User: The target is an HTH hxlR-type domain-containing protein from Micromonosporaceae.

Target sequence: MQEFETFYAAVKLCGHRWTLEILTSLQQQPMRFTDLLQTIRPTPSAKSLNEALRRMQDRDLIGRSSNDEGLLYQLTPAGRQLIPLLLGFMQEIRQWAERYHDSAAPVTGTRPARRP

Starting minibinder: STEEAIEEYRELFSPEGSKKLIRAAAKKFKETSSKRLKRFYFKLFGILMENFEDRHPEYFTSEDSKKLKKLLDEGDLDKFDEAEELAEKIMNN

Predicted starting complex, target first:
């Protein structure tokens, strides 16, 4: 079976189009589909936004609820908790990429002599 | 701050940020002699290219998209140079 599947899934989620935009929009307040279309920039097509919302619903990151204004998307507790985790994970990936962008040889030839 | 973290996230998946990630995975693939780690970095490279296509489809022709998908689905470690060359062509488009 595939090793590292949790890591691959995290990278896929982080990079899916509209994920951050939807999460941060809904962190401010619940929104209708049309509100998300108006808020997210660059403006998504209705098809791409609907696909992104469906993926996030399937993962229990957002839900829909009835309200005095109709049907709204809102964050689940899991979706709300994901935002800081997603942002922290992305910072670590960025730092990893910056280390290897420099073309430096691996700095592994280093410390076999670290025996007490 | 939260605002800074959101901007870093957007920059990370900008075209330039995505290219940095893709190139880092390719570099690590080439630097490791471990077959298990080569599979890991090849898969990571593929996921990053799929994310790049999802966010920045304007870099891809239909022909290059099909060629790349075939190479990534095959996952043949001996063909990584082909996959990398195609990815570089796409990223420089």

All structures and binding outcomes here are computed predictions, not experimental measurements.

What does the binder edit K28Q do in the first trial?

Advisor: It outperforms the starting design in silico and becomes the running best. On binder helix 2, Gln28 rests against target Trp96 and Tyr100, as lysine did. Binder Lys27 gains a hydrogen bond to the target's Asp102 backbone, while binder Leu21 leaves target Ile93. A neutral amide may suit this aromatic patch better than a charge.

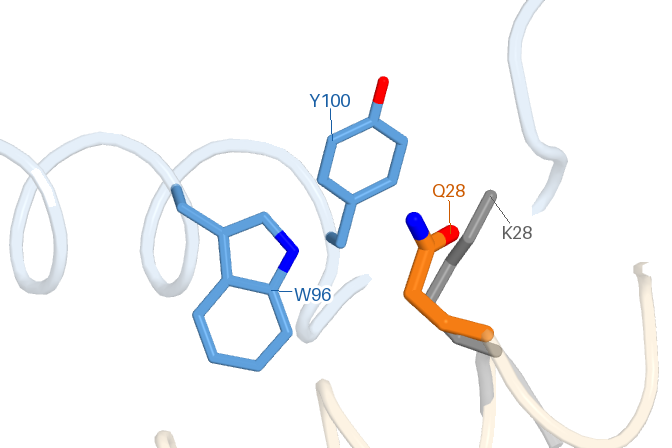
K28Q beside target Trp96 and Tyr100, with the old side chain gray, the new one orange and target residues blue. Only one of the repeated predictions is pictured each time, with dashes for its possible hydrogen bonds; the description keeps to bonds found in a majority of the models.

User: What about A24M with E31K?

Advisor: The pair underperforms badly in silico. Binder Ala24, on helix 2, nestles against target Trp96, Ala97 and Tyr100. Methionine loses Ala97, and the salt bridge from binder Lys20 to target Glu98 disappears. Binder position 31 makes no lasting contact either way, so crowding at 24 is plausible, though not isolated.

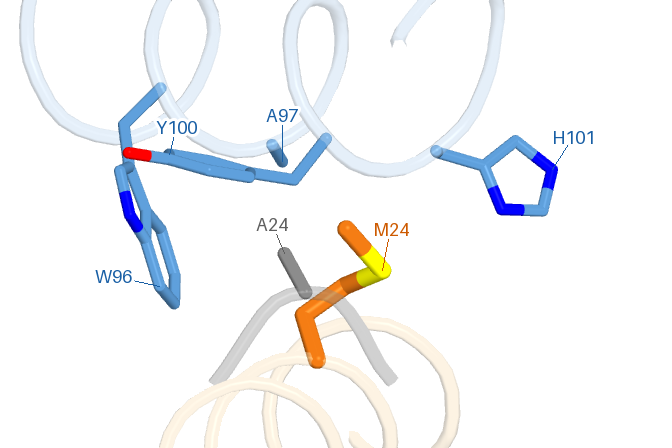
A24M with target Trp96, Ala97, Tyr100 and His101.

User: And A5Q?

Advisor: It ties with the running best and is not kept. Both side chains touch target Leu87 from binder helix 1, and the amide adds no new interaction.

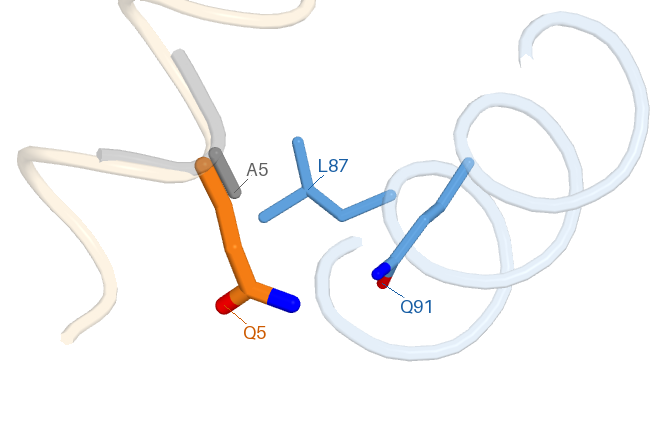
A5Q near target Leu87 and Gln91.

User: How does K43W fare?

Advisor: In silico, it underperforms by a wide margin. Binder Lys43, on helix 3, lies against target Tyr8. The tryptophan variant cannot be placed reliably on the target, so there are no new contacts to explain the drop.

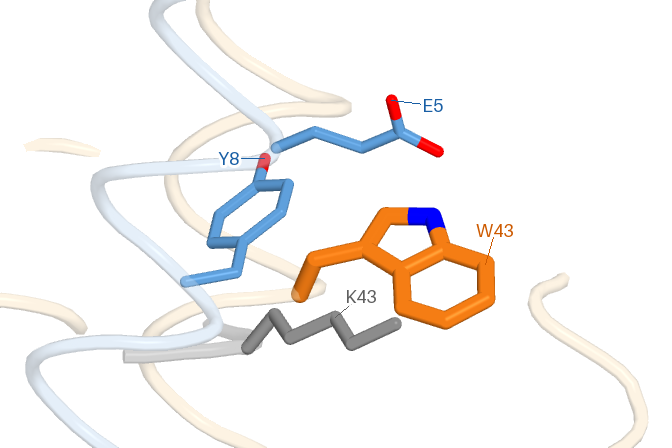
K43W with target Glu5 and Tyr8.

User: What happens with Q28L?

Advisor: Leucine underperforms glutamine in silico. It still meets target Trp96 and Tyr100, but binder Lys20 loses its salt bridge and binder Lys27 its bond to target Asp102. Since glutamine beats both lysine and leucine, this position seems to prefer a polar, uncharged side chain.

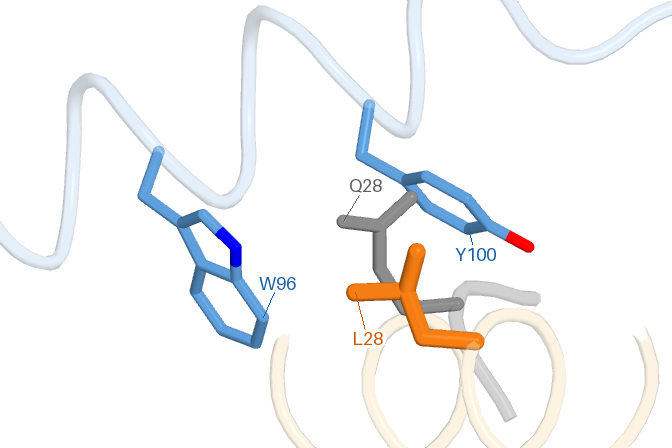
Q28L beside target Trp96 and Tyr100.

User: What about I6Q plus R39Y?

Advisor: The result is level with the running best, so neither is kept. On binder helix 1, Gln6 replaces isoleucine's packing against target Thr24 with hydrogen bonds to Thr24 and Ser25, possibly an even trade. Binder position 39, on helix 3, only grazes target Tyr8 with either side chain.

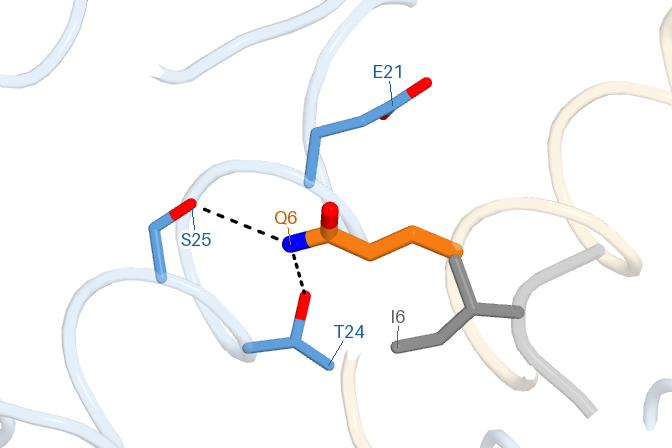
I6Q with target Glu21, Thr24 and Ser25.

User: And F40Y with L48W?

Advisor: Together these helix 3 edits underperform in silico. Binder Tyr40 keeps phenylalanine's contacts with target Phe4, Phe7 and Tyr8. Binder Trp48 presses on target Val11 and Ile93, where leucine only brushed Val11, but binder Leu44 loses target Phe7. Extra bulk may disturb the neighbouring packing, though neither edit is tested alone.

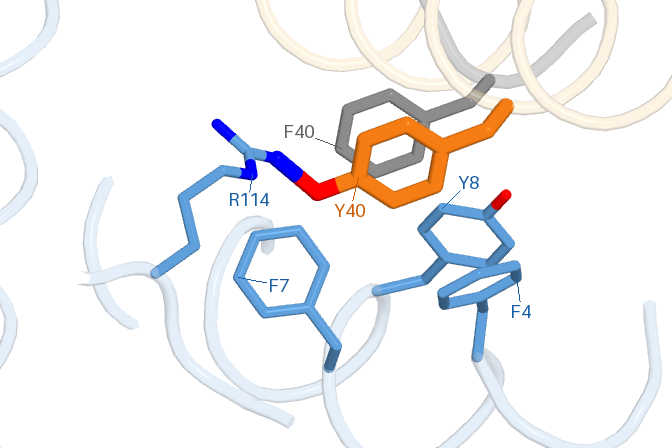
F40Y among target Phe4, Phe7 and Tyr8.

User: What do T2N and K27N do?

Advisor: This combination outperforms the running best in silico, and both edits carry forward. On helix 1, binder Asn2 reaches target Thr24, where threonine had no stable contact, while binder Ile6 lets go of Thr24. On helix 2, binder Asn27 hydrogen-bonds to the target backbone at Tyr100 and His101, instead of lysine's Asp102 and Ser103. The shorter amide may hold this stretch more snugly, but the credit belongs to the pair.

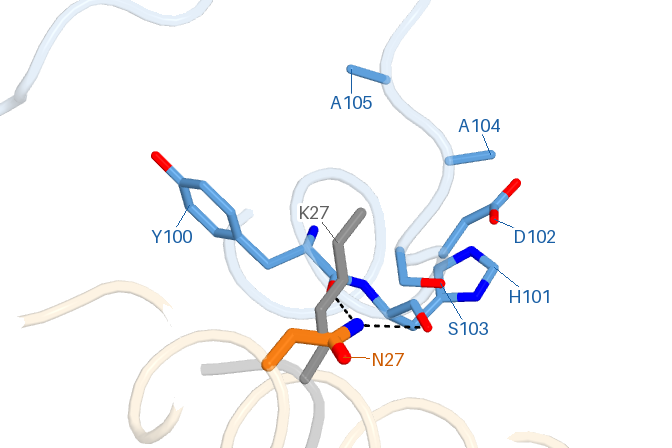
K27N alongside target residues Tyr100 through Ala105.

User: How about A24N with K43L?

Advisor: They underperform heavily in silico. Binder Asn24 hydrogen-bonds to the target's Trp96 backbone but gives up alanine's contacts with target Ala97, Tyr100 and His101, and binder Lys20 loses its salt bridge. Binder Leu43 keeps target Tyr8 and adds Met1. Crowding at 24 is again a possible cause, although Leu43 may contribute.

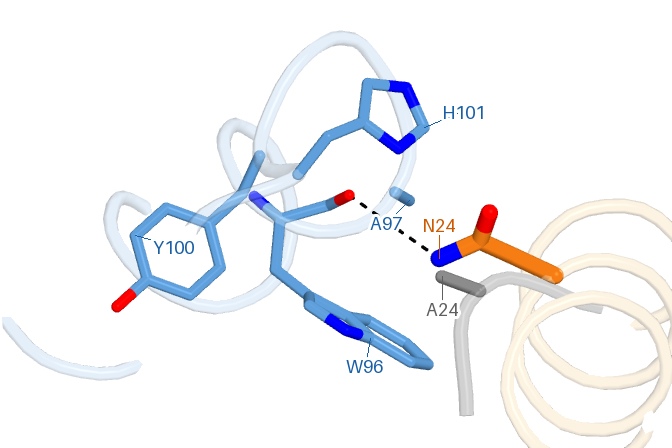
A24N with target Trp96, Ala97, Tyr100 and His101.

User: What does N51Y do?

Advisor: It greatly underperforms the running best in silico. Binder Asn51, on helix 3, hydrogen-bonds to the target's Val11 backbone and sits against Gly15. Tyrosine bonds to the target's Lys12 backbone instead, while binder Asp54 and Arg55 lose their bonds to the target backbone at Arg17 and His16. The ring is probably too large for such a close approach.

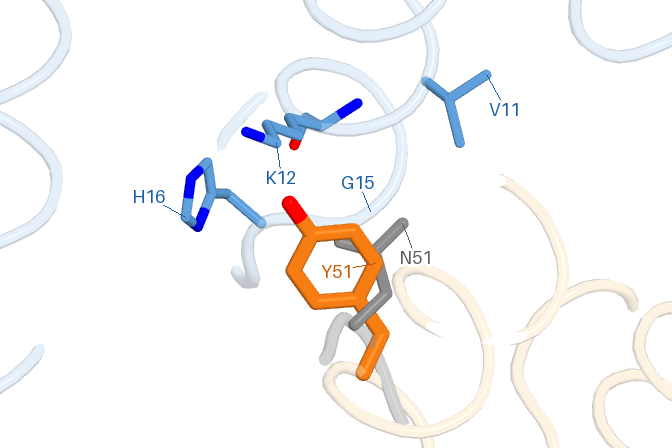
N51Y with target Val11, Lys12, Gly15 and His16.

User: And L21M?

Advisor: The prediction hardly moves, so leucine stays. On binder helix 2, methionine keeps target Ala97 and swaps Trp96 for Ile93, suggesting that either hydrophobic side chain can serve here.

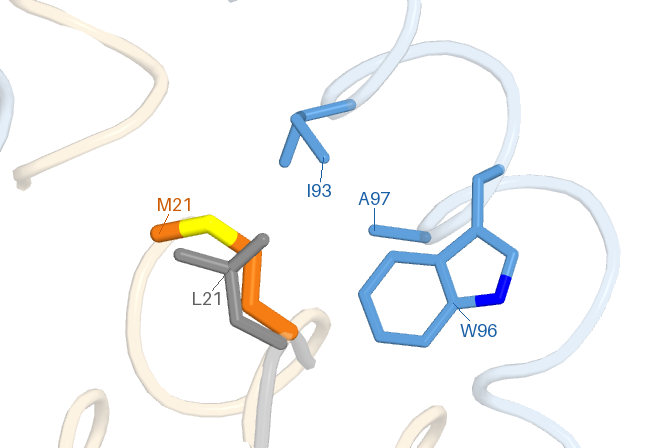
L21M near target Ile93, Trp96 and Ala97.

User: What about I6H together with R10K?

Advisor: In silico, this trial underperforms. Binder His6 keeps target Glu21 but loses isoleucine's contact with Leu20. Also on helix 1, binder Lys10 retains arginine's hydrogen bond to the target's Arg41 backbone, but not its salt bridge to Glu21. Either the hydrophobic or the electrostatic loss could be responsible.

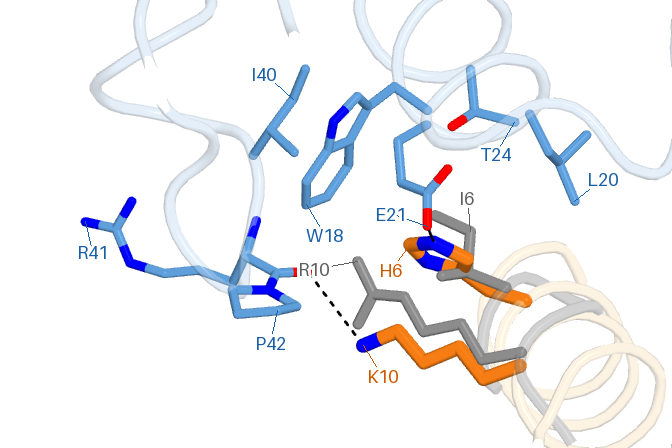
R10K and I6H with target Leu20, Glu21, Thr24 and Arg41.

User: How do A5F and K20P fare?

Advisor: They underperform sharply in silico. Binder Phe5 touches target Leu87, as alanine did. Binder Pro20 keeps target His101 but loses lysine's salt bridge to Glu98. Proline may also distort helix 2, where binder Ala25 loses target Trp96, but the edits' effects are not separated.

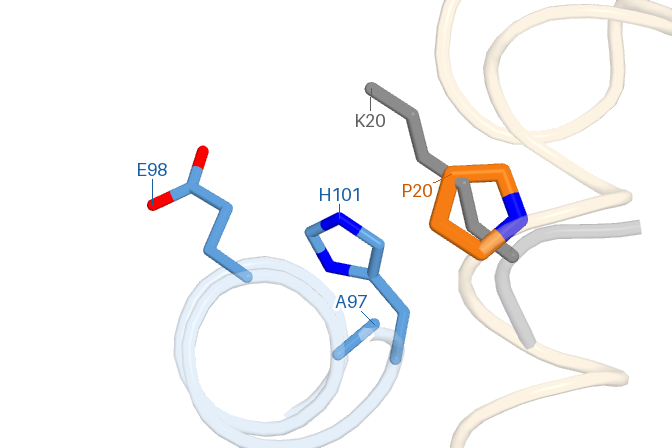
K20P beside target Ala97, Glu98 and His101.

User: What about A24L?

Advisor: Leucine underperforms alanine severely in silico. It keeps target Trp96 and Tyr100 but loses Ala97 and His101. Binder Lys20, Leu21 and Arg23 also lose interactions with target Glu98, Ala97 and His101, respectively. This single edit suggests that a larger residue wedges the helices apart, which fits the methionine and asparagine trials too.

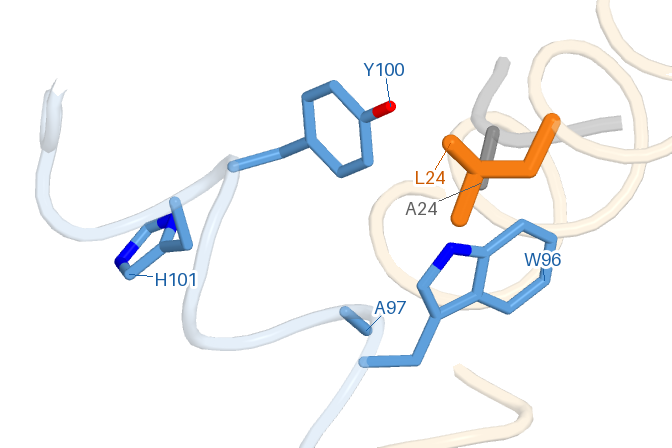
A24L with target Trp96, Ala97, Tyr100 and His101.

User: And K20L?

Advisor: It underperforms in silico. Binder Leu20 still touches target His101 but cannot pair with the negative charge of Glu98, a likely reason for the decline. Elsewhere, binder Lys43 comes close to the similarly charged target Lys12, and binder Tyr9 loses its bond to the target's His16 backbone.

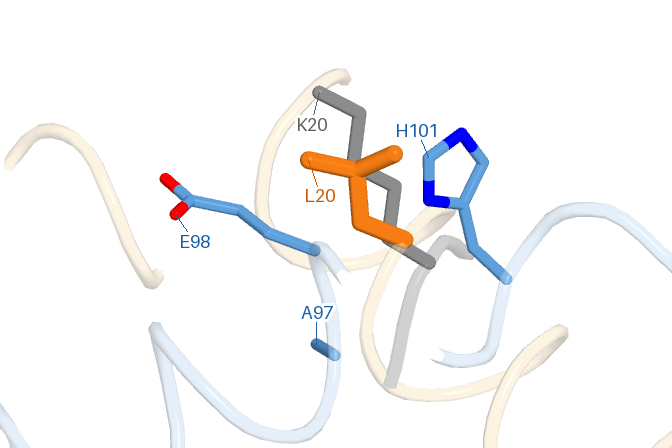
K20L beside target Ala97, Glu98 and His101.

User: What if K20L comes with E31S?

Advisor: That also underperforms the running best in silico. The salt bridge to target Glu98 is again missing, and binder position 31 has no persistent target contact as glutamate or serine, so it apparently offers no compensation.

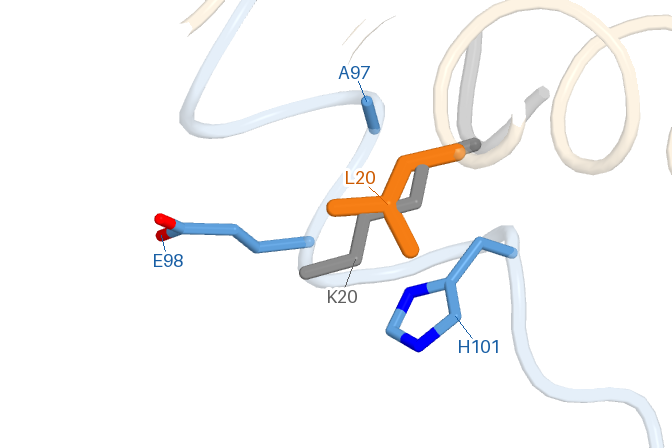
K20L with target Ala97, Glu98 and His101.

User: What does R23K do?

Advisor: It makes no clear difference and is not kept. Arginine and lysine both lean on target His101 from binder helix 2, so either long, positive side chain seems adequate.

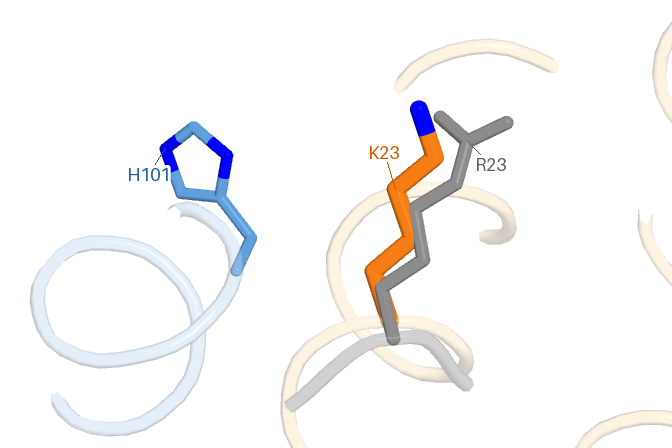
R23K next to target His101.

User: Which design is best overall?

Advisor: The one carrying T2N, K27N and K28Q. It far outperforms the start in silico, and its interface is confidently predicted.

Final sequence: SNEEAIEEYRELFSPEGSKKLIRAAANQFKETSSKRLKRFYFKLFGILMENFEDRHPEYFTSEDSKKLKKLLDEGDLDKFDEAEELAEKIMNN

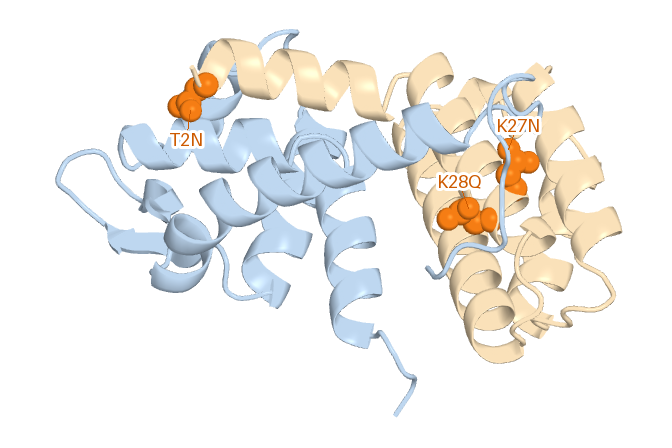
The final complex, with the target pale blue, the binder pale orange and side chains changed from the start as orange spheres.

User: What does this target want from a binder?

Advisor: The predictions favor hydrophobic packing bordered by polar contacts. On binder helix 2, they favor a small Ala24 against target Trp96 and Ala97, a hydrophobic residue at 21, a positive Lys20 facing target Glu98, and a neutral, polar Gln28. Binder Asn27 is favored in combination with Asn2.

On helix 1, binder Ile6 and Arg10 together suit target Leu20 and Glu21. Binder Tyr9 bonds to the target backbone, and binder Leu12 and Phe13 add packing, though these positions are untested. On helix 3, binder Phe40, Leu44 and Ile47 cover the target's Phe4, Phe7, Tyr8 and Val11 patch, while the compact binder Asn51 bonds to the target backbone alongside Asp54 and Arg55.

The predictions disfavor bulk at binder positions 24 and 51, tryptophan at 43, leucine at 28, F40Y combined with L48W, and giving up the salt bridge at 20.